# Nanobody variants against the RelE toxin of Bosea

The target was the addiction module toxin RelE from Bosea, possibly a single domain of it.

Target sequence: MGDVYKFKPFARYARKAGISDAMLCRAAQEIEAGRVDADLGGGVVKQRVARDGEGRSGGFRTIVLFRVGTSLFFIRGFARNERDNITAVELTLLKQASAVTLSLPPAAIQKAIAAGEIIEIDCGVRS

Starting nanobody, numbered sequentially along the chain: EVQLVESGGGLVQAGGSLRLSCVASGISISMNIMAWYRQPPGNERDWVATIFLTFTQYADSVKGRFTVSRDNAKNTLYLQMNSLEPEDTATYYCWDIDDDIWGQGTLVTVSS

Predicted complex (target, then binder):
């Protein structure tokens, strides 16, 4: 099973937006099951994350992640009313960063985790 | 408190160079999408350059003359401006796109 990570700026966003690691793990499971909301190419994905609760409307947040091999890296979120606010310039940069992330050896990822720039999300055991 | 502080602006003659700095405090910017914008006198803010990690994109009007870079050890974003033209006169702002935080700006005046 692939690892799940979040970038440090996304961790700040998620705290402010009330997006828990459990919600991110559910999004990861949906993507692994083939339910991808918007594949922007180059490993860049926009995905809706449902907020916990019984709400039937208005309970989603749109987020951006890298799909790198079997691993996922959560990168950016949107404000509640800021849907599809990725410019062509930003998308180009995100695709370039995704490609570099794909080429990183595990040691480089571990260094980023030790520095607090990337945070590993424990989504539990998947058999 | 998270802050971005620009510096390095000033008066320079056409053809000259300046290096702007944007020092971040209260956050690490190494993993942020960061940008430079400029506001010419009496005009709207215009995009100049964007950086994510080591990847950069530039407005057509500054390509080949301006270089955006980042020094993670100093938590600082730079804009190297070469071959300056009077049309580059503006207040320059750095923007932390991920946190939606702007600096207060630094004035660049390019004289003939």

All structures and binding effects here are computational predictions, not experimental measurements.

## The CDR loops

The first variant put threonine in place of the binder's Leu53 (CDR2) and glutamate in place of Asp98 (CDR3). Neither original residue had known partners, because the starting nanobody could not be placed reliably on the target. The pair was expected to hurt binding. Placement remained uncertain, so no contact could explain why.

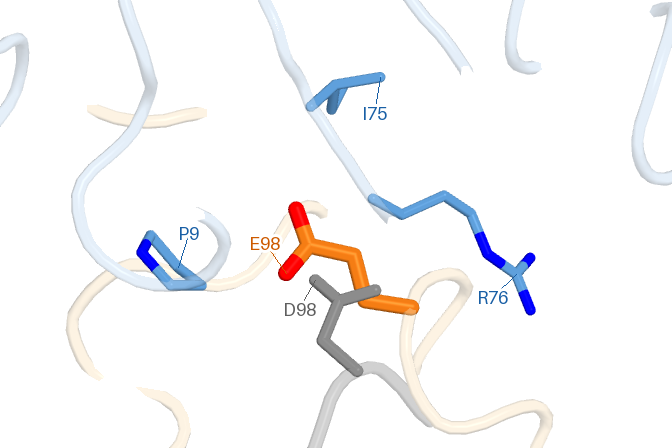
Glutamate in place of binder Asp98 near target Pro9, Ile75 and Arg76, with the old side chain gray, the new one orange and target residues blue. Dashes in these pictures mark polar contacts in a single prediction; the text follows the consensus of the predictions, so the two can differ.

Again from the start came lysine in place of the binder's Ser30 (CDR1), with glycine in place of Phe52 and tyrosine in place of Thr56 (both CDR2). Their original contacts were equally unknown. This set was also expected to hurt, and it gave no dependable complex to interpret.

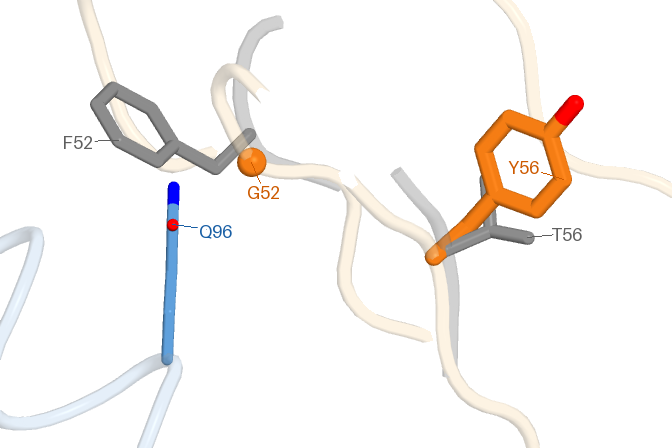
Glycine in place of binder Phe52 and tyrosine in place of Thr56 near target Gln96, with the old binder laid onto the new pose.

Another variant changed the binder's CDR2 alone, with aspartate in place of Thr50, arginine in place of Phe52 and alanine in place of Phe55. Relative to the start, the mutations were expected to hurt. The binder still had no settled position, leaving the cause open.

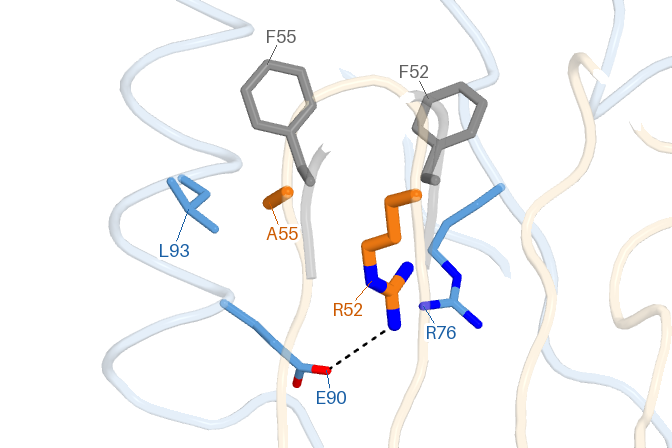
Arginine in place of binder Phe52 and alanine in place of Phe55 near target Arg76, Glu90 and Leu93, with the old binder laid onto the new pose.

## Around CDR3

Tryptophan went in place of the binder's Ile97, a CDR3 residue with no assignable partners. This mutation was expected to help greatly, and the variant became the best design so far. A credible complex emerged, with Trp97 lying against target Arg76 and Glu90, hydrogen-bonding to Glu90 and making a backbone hydrogen bond to Arg76. An indole offers both a broad face and a hydrogen-bond donor, which probably suited these long, charged side chains.

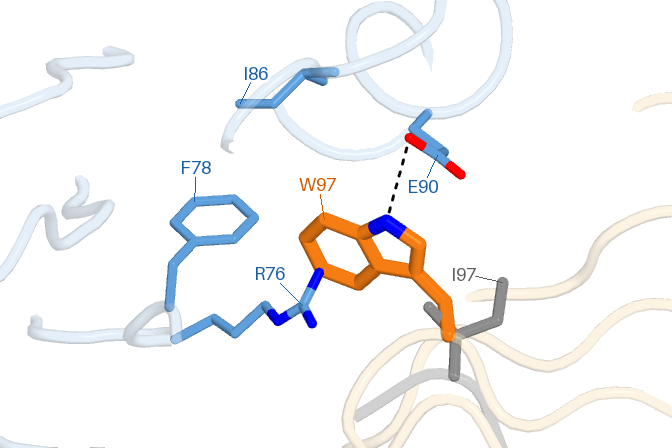
Tryptophan in place of binder Ile97, with target Arg76, Phe78, Ile86 and Glu90.

On that background came threonine in place of the binder's Ser30, which hydrogen-bonded to target Glu117, and alanine in place of Asp99, which formed a salt bridge with target Arg12. Together they were expected to hurt badly. The binder's position became uncertain again. Alanine cannot form the salt bridge, and threonine's extra methyl may have disturbed the hydrogen bond, but their shares could not be separated.

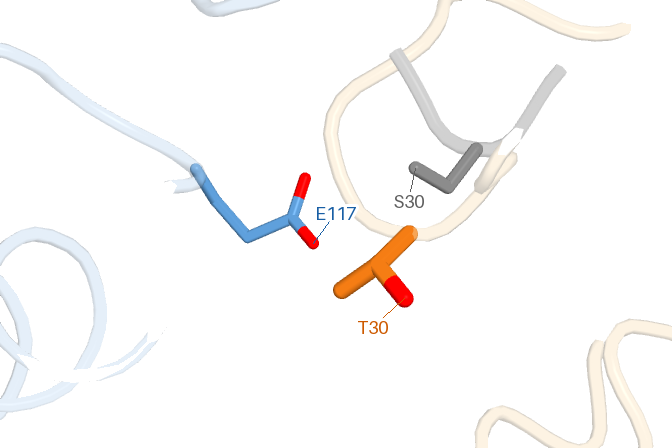
Threonine in place of binder Ser30, with target Glu117.

Tyrosine was tried in place of the binder's Trp97, the partner of target Arg76 and Glu90. The exchange was expected to hurt. Tyr97 still met both and also reached target Leu94, but the hydrogen bonds disappeared and the binder moved, trading contacts in CDR1 and CDR2. An aromatic ring alone was apparently no substitute for the indole's shape and donor position.

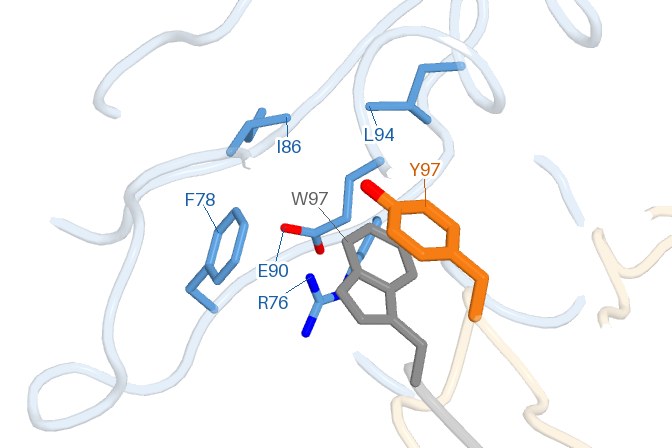
Tyrosine in place of binder Trp97, with target Arg76, Phe78, Ile86, Glu90 and Leu94.

Asparagine in place of the binder's Asp99 changed only the residue that paired with target Arg12. It was expected to hurt binding. Asn99 held no lasting contact, and binder Ile27 also left Arg12. Since the two side chains are nearly the same size, the negative charge was probably what mattered.

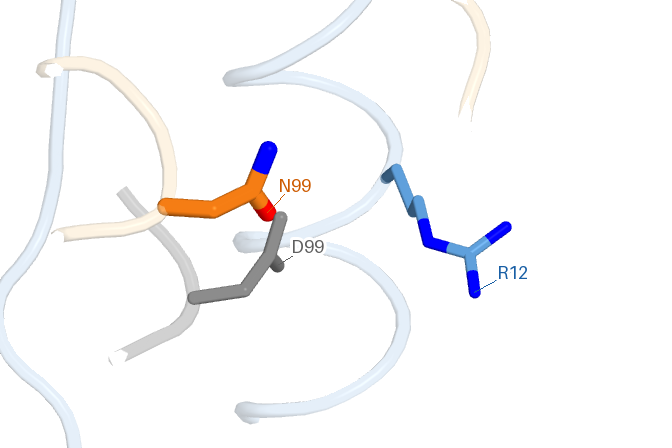
Asparagine in place of binder Asp99, with target Arg12.

## CDR2 and CDR1

The binder's Phe55 rested on Gln96, Ala97 and Val100 of a target helix, and the next variant had glycine in its place. The mutation was expected to hurt. Gly55 only grazed Val100, the binder repositioned, and its Trp47 and Thr50 lost target Val89. Removing the ring likely left this stretch of helix uncovered, and glycine may also have loosened the loop.

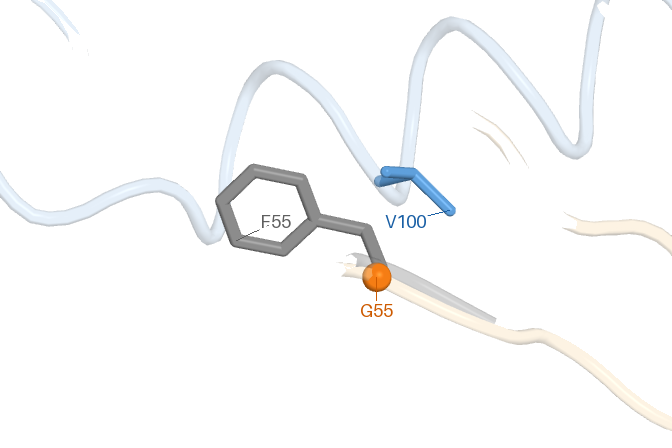
Glycine in place of binder Phe55 near target Val100, with the old binder laid onto the new pose.

Glutamine in place of the binder's Ser28, which brushed target Lys8, was combined with asparagine in place of Asp99, the partner of target Arg12. This combination was expected to hurt too. Neither new residue kept a consistent contact, and the binder shifted. The missing salt bridge could account for the result, so little was learned about glutamine.

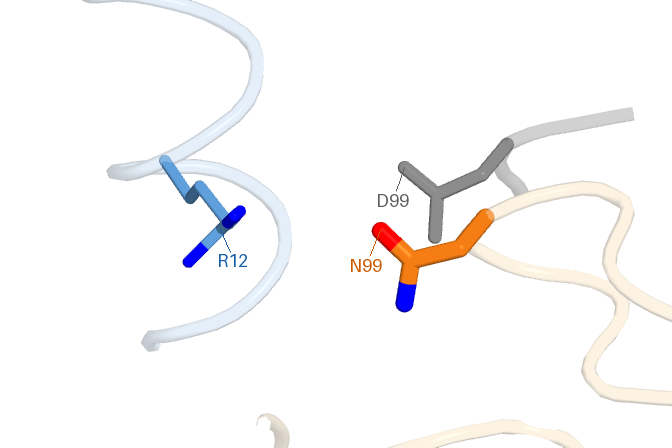
Asparagine in place of binder Asp99, with target Arg12.

The next variant had methionine in place of the binder's Ile33 (CDR1), leucine in place of Phe52 and methionine in place of Asp98. Ile33 had touched target Leu94; Phe52 had covered target Phe7, Phe66, Leu93, Leu94 and Ala97; and Asp98 had made a backbone hydrogen bond to target Arg76. The set was expected to help, and all three were carried forward in the best design so far.

Met33 spanned target Glu90, Leu93 and Leu94, while Leu52 kept the helix contacts but gave up the phenylalanines. Met98 lay against target Pro9, Ile75 and Arg76, and binder Met31 gained target Ile118. Flexible, nonpolar side chains plausibly fitted this largely hydrophobic surface better, though no single mutation could be credited.

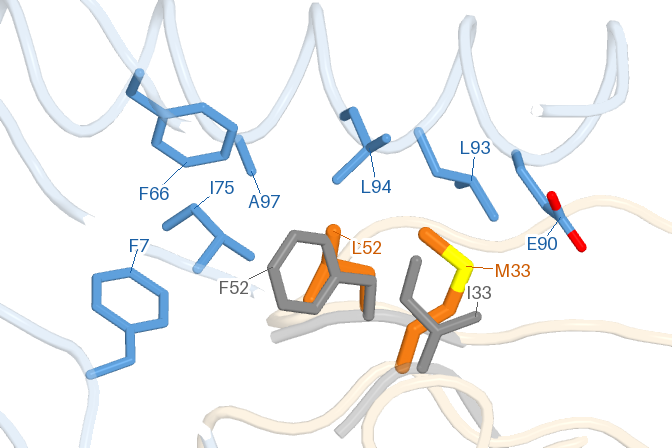
Leucine in place of binder Phe52 and methionine in place of Ile33, with target Phe7, Phe66, Ile75, Glu90, Leu93, Leu94 and Ala97.

Arginine then went in place of the binder's Gly26 (CDR1), glutamate in place of Thr50 and histidine in place of Leu53. The originals had, respectively, skimmed target Arg12, touched Leu93 and touched Ala97. The changes were expected to hurt. Arg26 and His53 found no regular partners, and binder Ser30 lost its bond to target Glu117. Glu50 reached target Val89 and Leu93 but sat near Glu90, so repulsion may have contributed.

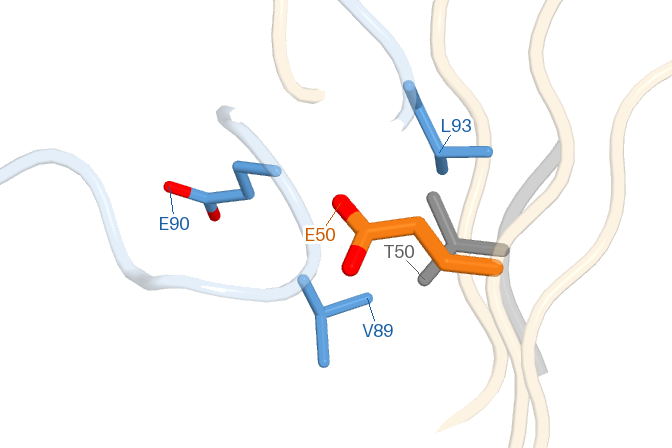
Glutamate in place of binder Thr50, with target Val89, Glu90 and Leu93.

Methionine in place of the binder's Ile27 (CDR1) came with alanine in place of Leu52 and tyrosine in place of Phe55. Ile27 had leaned on target Arg12, Leu52 on Leu93, Leu94 and Ala97, and Phe55 on Gln96 and Val100. This variant was expected to hurt severely. Met27 lost hold of the target, Ala52 retained only Leu93, and Tyr55 only Gln96. Thinner hydrophobic cover of the helix was a likely cause.

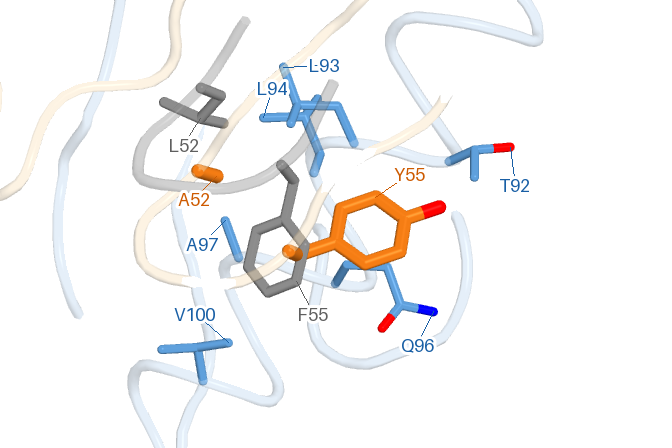
Tyrosine in place of binder Phe55 and alanine in place of Leu52, with target Thr92, Leu93, Leu94, Gln96, Ala97 and Val100.

Another variant put aspartate in place of the binder's Ile27 and tyrosine in place of both Met33 and Asp99. Ile27 and Asp99 had engaged target Arg12, and Met33 had lain along target Glu90, Leu93 and Leu94. The three were expected to hurt. The binder docked differently, with Tyr33 against target Phe7 and Pro9 and hydrogen-bonded to Glu117, Tyr99 on Pro9, and Asp27 unengaged. These contacts apparently did not repay the loss of the salt bridge and the original helix contacts.

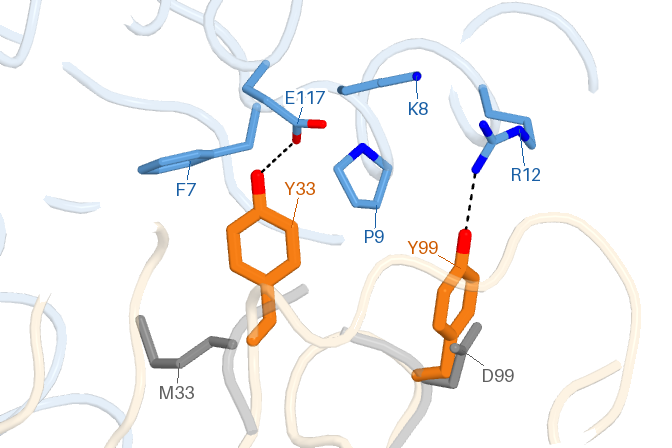
Tyrosine in place of binder Met33 and Asp99 near target Phe7, Lys8, Pro9, Arg12 and Glu117, with the old binder laid onto the new pose.

## The rim and the centre of the interface

Glutamine in place of the binder's Thr54 (CDR2), which had no regular partner, was paired with asparagine in place of Asp100 (CDR3), which sat near the like-charged target Glu82. The pair was expected to help, and both were kept in the best design so far. Asn100 rested against Glu82 and hydrogen-bonded to it, while Gln54 only skimmed target Val100. Binder Leu53 gained Val100, and Met98 traded target Arg76 for Phe7. Turning a repulsion into a hydrogen bond was the likeliest explanation, although neither mutation was tried alone.

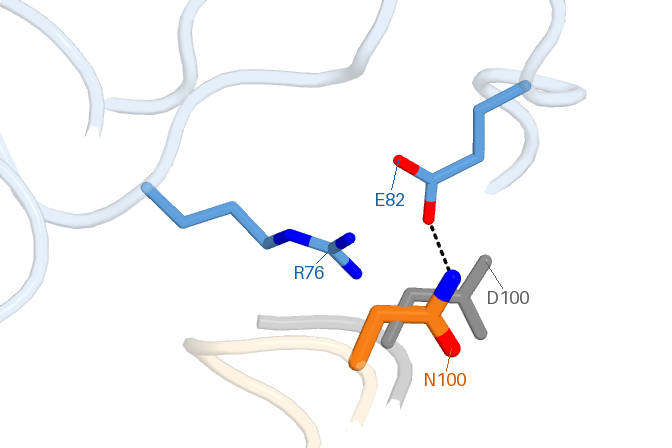
Asparagine in place of binder Asp100, with target Arg76 and Glu82.

Next came tyrosine in place of the binder's Gly26, by then free of the target, and phenylalanine in place of Ile51 (CDR2), which just reached target Leu93. They were expected to hurt considerably. The binder adopted another orientation, with neither ring engaging the target. Local contacts did not explain the size of the effect, though the added bulk may have distorted the loops.

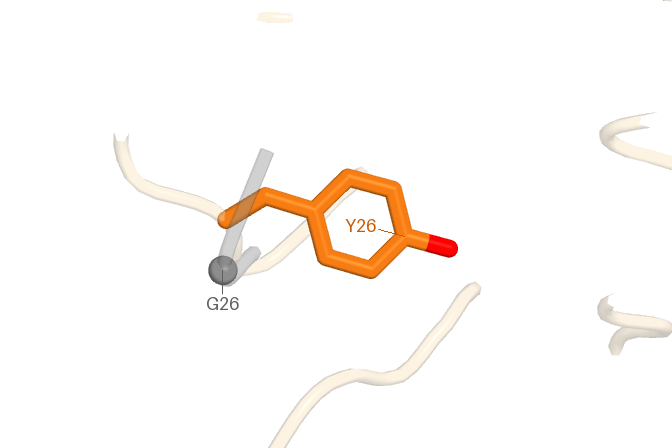
Tyrosine in place of binder Gly26, with the old binder laid onto the new pose and no target residue close enough to draw.

Threonine was tried alone in place of the binder's Phe55, which covered target Gln96 and Val100. It was expected to hurt. Thr55 kept only Gln96; binder Leu53 also lost Val100, and Leu52 lost target Leu94. As with glycine, a smaller residue seemed unable to supply the ring's nonpolar reach along the helix.

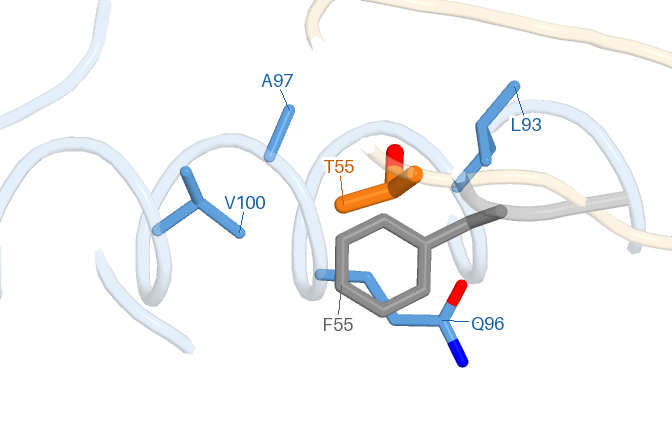
Threonine in place of binder Phe55, with target Leu93, Gln96, Ala97 and Val100.

A further variant had histidine in place of the binder's Ser30 and Asn100, which hydrogen-bonded to target Glu117 and Glu82 respectively, and asparagine in place of Phe55, the partner of target Gln96 and Val100. The combination was expected to hurt a great deal. His30 made only glancing contact with Glu117, Asn55 lost Val100, and His100 bonded to target Arg76 instead of Glu82. Weakening separate parts of the interface at once probably compounded the damage.

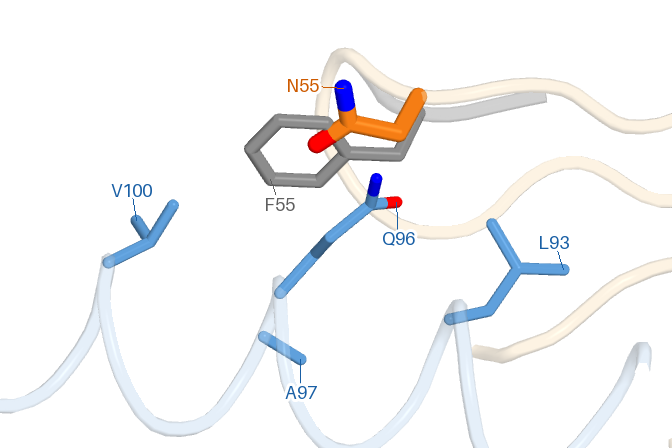
Asparagine in place of binder Phe55, with target Leu93, Gln96, Ala97 and Val100.

Glutamate went in place of the binder's Trp97, which hydrogen-bonded to target Arg76 and Glu90 and by then also touched Leu94. The swap was expected to hurt. Glu97 formed a salt bridge with Arg76 but pressed against the like-charged Glu90, and binder Asn100 lost its bond to target Glu82. With both charges at this site, the neutral indole was probably the better match.

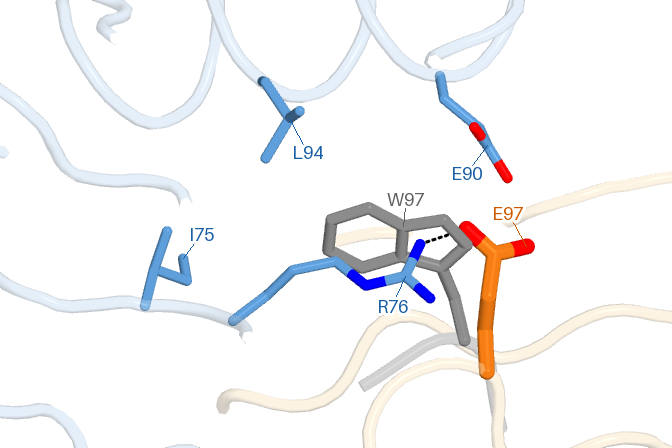
Glutamate in place of binder Trp97, with target Ile75, Arg76, Glu90 and Leu94.

Asparagine was put in place of the binder's Ser28, which in the best design so far hydrogen-bonded to target Glu117. The mutation was expected to make little difference and was not kept. Asn28 bonded to the same glutamate, suggesting that either small donor could serve.

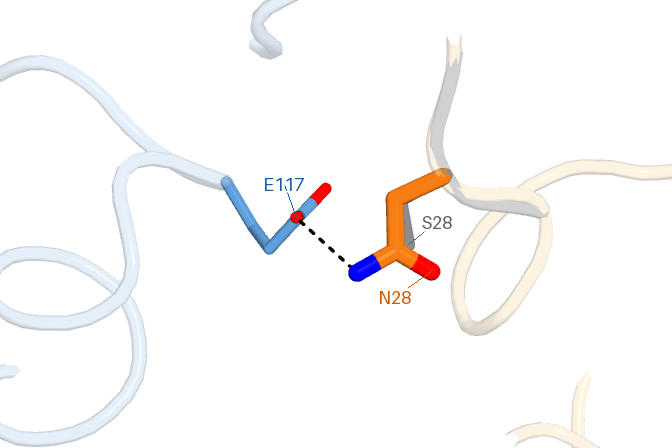
Asparagine in place of binder Ser28, with target Glu117.

## What this target wants from a binder

The best design overall differed from the start by Met33, Leu52, Gln54, Trp97, Met98 and Asn100. It had a confidently modelled interface and was predicted to bind far better.

Final sequence: EVQLVESGGGLVQAGGSLRLSCVASGISISMNMMAWYRQPPGNERDWVATILLQFTQYADSVKGRFTVSRDNAKNTLYLQMNSLEPEDTATYYCWDWMDNIWGQGTLVTVSS

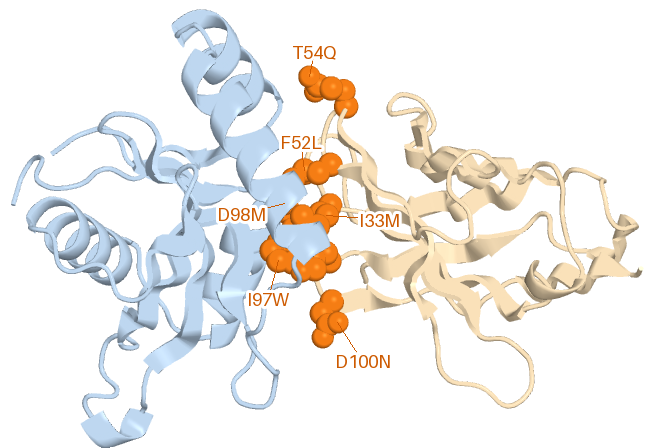
The whole final complex, with the target pale blue, the binder pale orange and the side chains that differ from the start as orange spheres.

The predictions most clearly favored tryptophan at binder position 97, against target Arg76, Glu90 and Leu94. Isoleucine, tyrosine and glutamate all fared worse. They also favored nonpolar cover of the target helix from Val89 to Val100, supplied by the binder's Met33, Leu52, Leu53 and Phe55 and flanked by Trp47, Thr50 and Gln57. The evidence was firmest for Phe55. Binder Met31 and Met98 together covered the hydrophobic patch of target Phe7, Pro9, Ile75 and Ile118.

At the rim, the models favored small, neutral hydrogen-bond donors facing the target's glutamates: serine or asparagine at binder position 28 and serine at 30 for Glu117, and asparagine at 100 for Glu82. Binder Asp99 appeared worth keeping, since every variant that replaced it fared worse, although its salt bridge to target Arg12 was not among the final design's main contacts.

The predictions argued against acidic side chains beside target Glu82 or Glu90, and against small or polar replacements along the helix. Bulky residues at binder positions 26 and 51 also looked unpromising, though they were tried only in combinations.